# Side-chain preferences at a glutamine synthetase interface

A tryptophan near the start of the target chain, with its broad indole ring, is the most distinctive residue of the site examined here. The target is the beta-grasp domain of glutamine synthetase from Azotobacter vinelandii, and the binder is a 94-residue minibinder.

Target sequence: HDVKWIDLRFTDTKGKQQHVTMPARDVDDDFFEYGKMFDGSSIAGWKGIEASDMILMPDDSTAVLDPFTEEPTLIIVCDIIEPST

Starting binder sequence: PSPLQALRAASDAYLAADEPPPLPLTPEGDRRIVARIVRAARELGLPVDEERLEVDPDDNDPTQGVVNLSDEGNLYVVVFSRRDRRVLEIWRFE

Each mutant is made from the best design so far and compared with it, and all mutations are in the binder. The structures and binding effects described here are computed predictions, not laboratory measurements.

## The binder's first helix and fourth strand

R92T + E94N, in the fourth strand and the loop after it, is predicted to be neutral. Two charged side chains become smaller polar ones, but neither this mutant nor the starting design can be placed reliably on the target, so there are no contacts to compare. The starting design is retained.

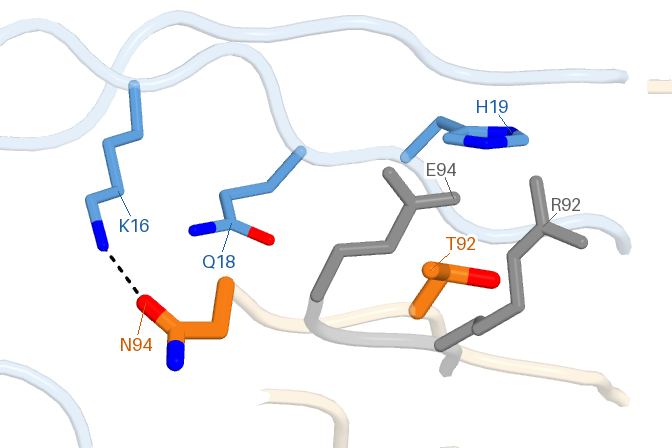
R92T and E94N with target K16, Q18 and H19, showing old side chains in gray, new ones in orange and target residues in blue. Dashes in these pictures mark polar contacts in a single prediction; some don't hold up in repeat predictions, and the text doesn't count them.

For R8I, in the first helix, the prediction is also neutral. Exchanging arginine for a branched hydrophobic side chain leaves the binding mode unresolved, and the mutation is not kept.

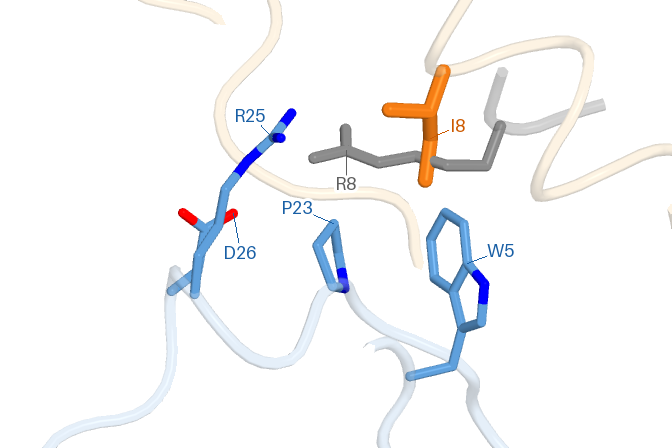
R8I with target W5, P23, R25 and D26.

L88N + W91V is predicted to be deleterious, though with some doubt. Both mutations remove nonpolar surface from the fourth strand, which could matter for folding or binding, but without a dependable model of the complex the cause remains open.

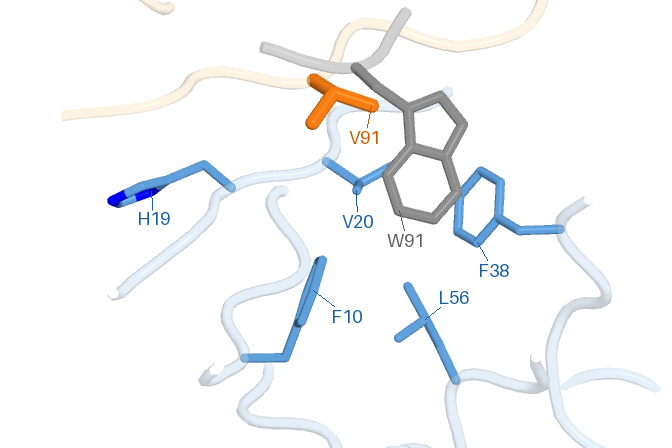
W91V with target F10, H19, V20, F38 and L56.

Q5E + N68P, in the first helix and second strand, is probably deleterious in the prediction as well. Again there is no reliable placement to interpret. Proline lacks a backbone NH and often disrupts strands, but its effect cannot be separated from that of the added charge.

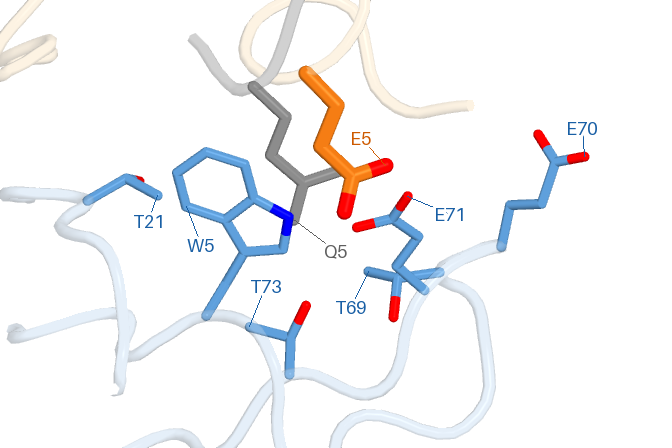
Q5E with target W5, T21, T69, E70, E71 and T73.

## Around target W5, F38 and S42

R8Y + D56Y is predicted to be beneficial, and this mutant becomes the best design so far. The binder now adopts a defined position, with Y8 against target W5 and P23, and Y56, in the first strand, against target S42. Aromatic rings pack well on tryptophan and proline, which may explain why this mutant gains where R8I does not, although neither tyrosine is tested alone.

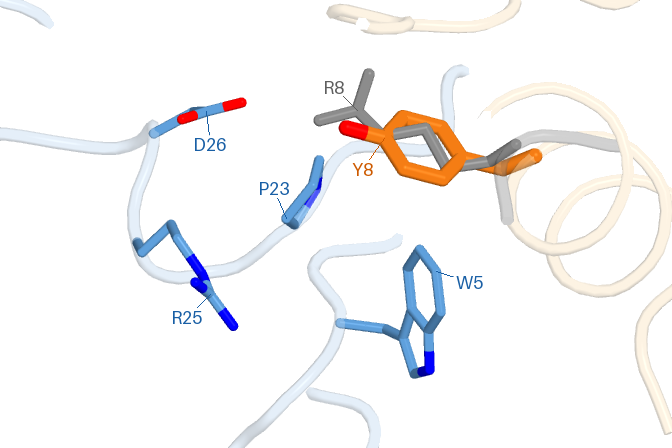
R8Y with target W5, P23, R25 and D26.

The predicted effect of W91Y is neutral, so the binder keeps W91. Tryptophan covers a hydrophobic patch formed by target F10, V20, F38 and L56, whereas tyrosine reaches only V20 and F38. Elsewhere, binder Q5 gains a hydrogen bond to target W5, while binder E89 and E94 lose contacts with target M22 and K16, respectively. A smaller aromatic ring apparently covers enough of the patch.

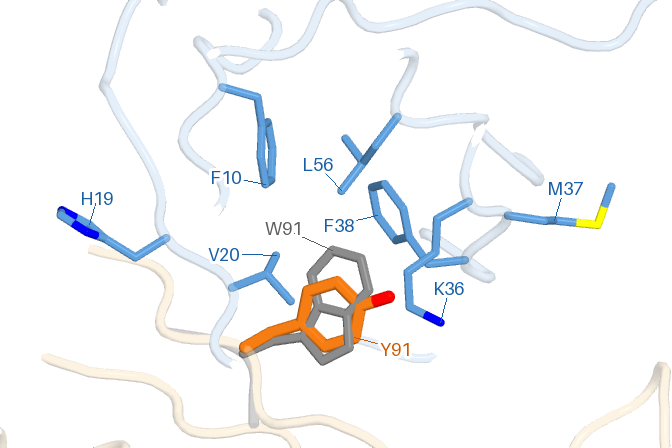
W91Y with target F10, V20, F38, L56 and their neighbors.

Y56E is predicted to be slightly beneficial and is carried forward. Glutamate preserves the packing against target S42 and adds a hydrogen bond to its backbone, although binder V77 loses contact with target I43. The small gain suggests that a polar interaction suits this spot somewhat better than aromatic bulk.

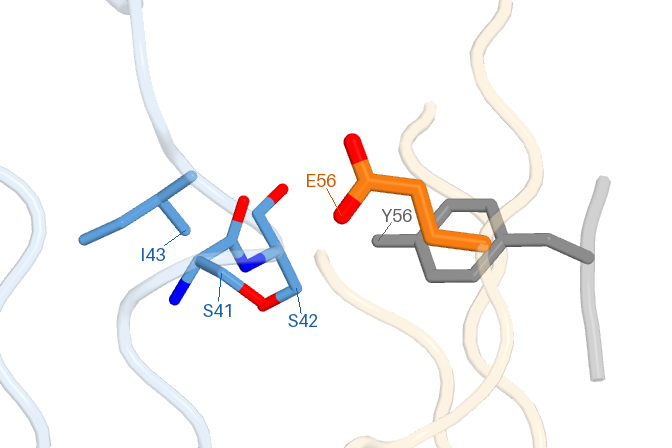
Y56E with target S41, S42 and I43.

## Along target H19 and T21

Y8I + R92T is deleterious in the prediction and is set aside. Binder I8 retains the contacts with target W5 and P23 and adds T21 and M22, while binder T92 keeps its strand pairing with target H19 and gains a hydrogen bond to that residue's backbone. Further packing appears elsewhere, but hydrogen bonds from binder N68 to target S42 and from binder E94 to target Q18 disappear. The contacts do not readily explain the decline, which may reflect these lost bonds or the missing aromatic ring.

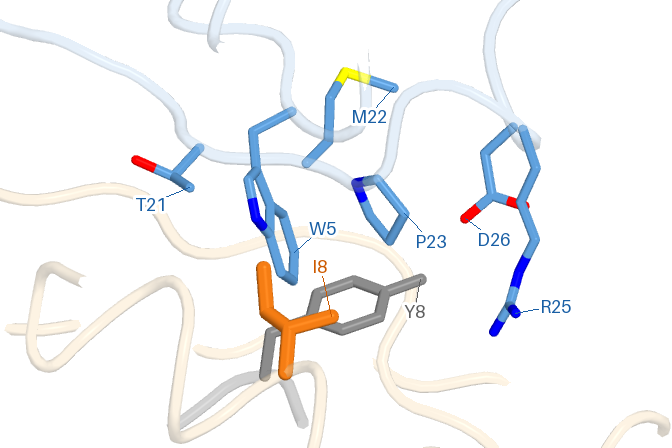
Y8I with target W5, T21, M22, P23, R25 and D26.

A deleterious effect is also predicted for L4Y + R92D. In the first helix, L4 rests on target T21, whereas the larger Y4 only grazes target H19. Binder D92 makes the same kinds of contact with H19 as arginine, despite the reversed charge. Among other shifts, binder N68 again loses its bond to target S42. A poorly seated tyrosine and the charge reversal are both plausible causes.

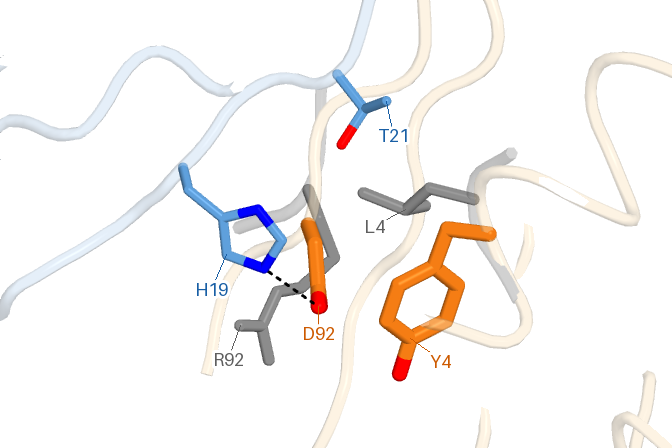
L4Y and R92D with target H19 and T21.

L4P + R92T + E94N is predicted to be beneficial, and all three mutations are kept. Binder P4 still lies against target T21, T92 retains only the backbone pairing with target H19, and N94 preserves a backbone hydrogen bond to target Q18. No new contact accounts for the gain. Proline is often well suited to the start of a helix, but it cannot take sole credit, because the earlier neutral result for R92T + E94N comes from a design with no settled binding mode.

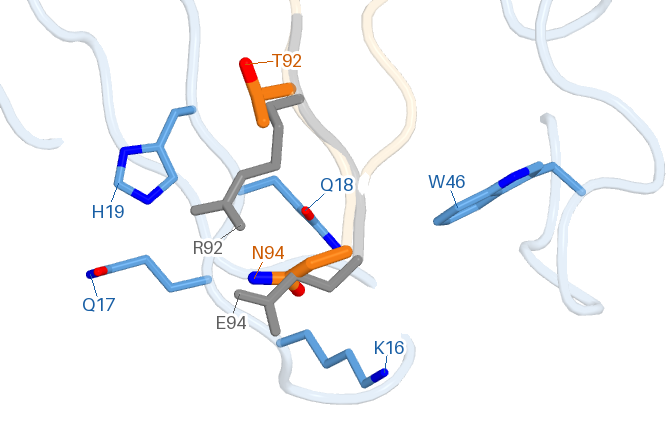
R92T and E94N with target K16, Q17, Q18, H19 and W46.

## The target's D39 loop and neighboring strands

D59L + W91I is predicted to be strongly deleterious. Binder D59, in a loop, sits close to the like charge of target D39 but forms hydrogen bonds with both D39 and S41, whereas leucine merely touches S41. Binder I91 keeps target V20 and F38 while losing F10, K36 and L56, and binder L75 leaves target I43 and W46. The tolerated Y91 reaches the same residues as I91, so the penalty may arise from losing a flat ring, from altering the loop, or from both.

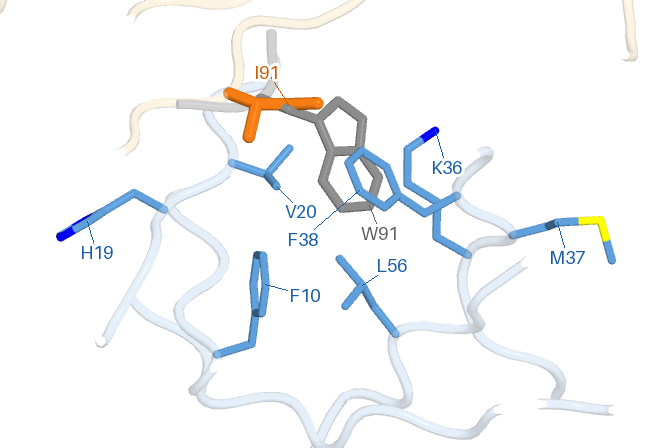
W91I with target F10, V20, K36, F38, L56 and their neighbors.

For Q5W + I90N, the prediction is again strongly deleterious. The new binder tryptophan keeps the glutamine's contacts with target W5 and T73 and extends to T21 and T69, while binder N90 maintains the backbone pairing with target T21. However, binder P4 shifts from target T21 to H19, and binder N68 loses its bond to target S42. The bulky ring may displace the helix, or asparagine may destabilize the fourth strand; the contacts do not settle which.

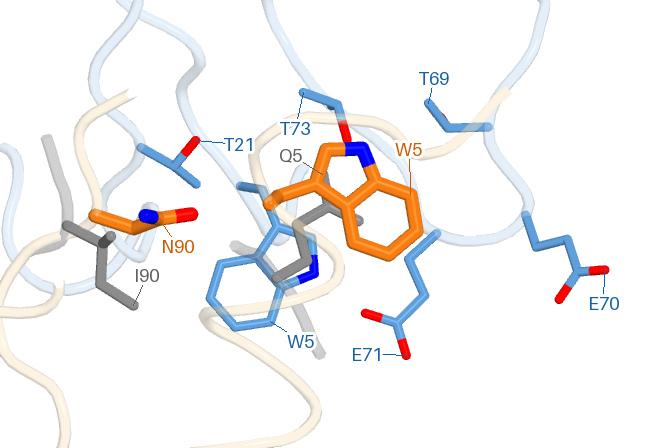
Q5W and I90N with target W5, T21, T69, E70, E71 and T73.

E56K + D59K has a slightly beneficial predicted effect and becomes the best design so far. Binder E56 has no persistent target contact in this background, whereas K56 hydrogen-bonds to the backbone of target S41. Binder K59 gives up the aspartate's bond to S41, keeps its packing and backbone bond with target D39, and forms salt bridges with target D39 and D53. Replacing repulsion with attraction is a reasonable explanation, although the two lysines are not tested separately.

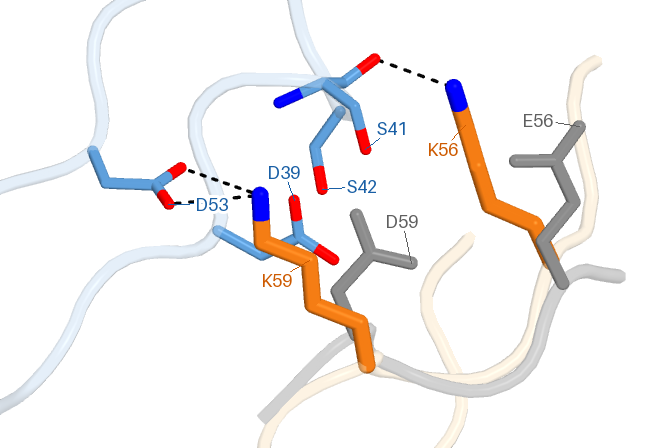
E56K and D59K with target D39, S41, S42 and D53.

G73F + W91N is predicted to be strongly deleterious and is discarded. Binder G73, in a loop, only brushes target W46 and K47, and F73 makes a backbone hydrogen bond to K47. Binder N91 stays against target V20 and F38 but no longer reaches F10, K36 or L56, and binder K59 and N60 lose a backbone bond to target D39 and packing on target M37, respectively. A small polar amide is probably a poor cover for the hydrophobic patch, though replacing glycine may also strain the loop.

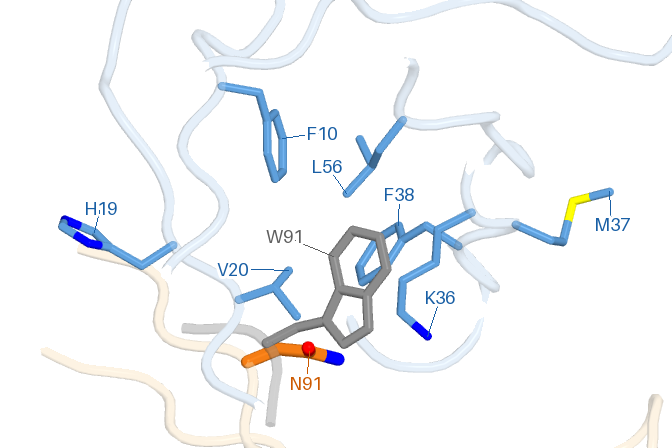
W91N with target F10, V20, K36, F38, L56 and their neighbors.

## The interface as a whole

The best design overall differs from the start by L4P + R8Y + D56K + D59K + R92T + E94N. Together these mutations are predicted to be strongly beneficial, and the interface is modelled with moderate confidence.

Final binder sequence: PSPPQALYAASDAYLAADEPPPLPLTPEGDRRIVARIVRAARELGLPVDEERLEVKPDKNDPTQGVVNLSDEGNLYVVVFSRRDRRVLEIWTFN

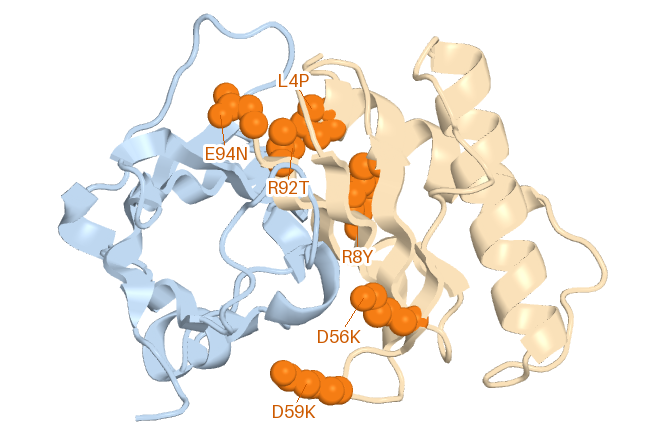
The final complex, with the target in pale blue, the binder in pale orange and side chains that differ from the start as orange spheres.

The predictions favor a binder whose fourth strand pairs with the target, joining the backbones of binder positions 90 and 92 to target T21 and H19. From this strand, an aromatic residue at position 91, either tryptophan or tyrosine, covers target V20 and F38. Binder F93 extends the hydrophobic contact toward target I43, I49 and M54, and binder L75 meets target I43 and W46, although neither position is varied.

Around this center, the favored helix carries proline at position 4 beside target T21, glutamine at 5 bonded to target T73, and tyrosine at 8 against target W5 and P23. Lysines at binder positions 56 and 59 are modestly preferred as a pair near target S41, D39 and D53. The hydrogen bond from binder N68 to target S42 also appears worth preserving, since several deleterious mutants lose it.

The predictions disfavor combinations that put a nonaromatic residue at binder position 91, remove the ring at 8, or place bulky aromatics at 4 or 5, with the caveat that each such mutation is tested alongside another. Added contacts alone do not ensure better predicted binding, particularly when they come at the expense of existing hydrogen bonds or aromatic packing.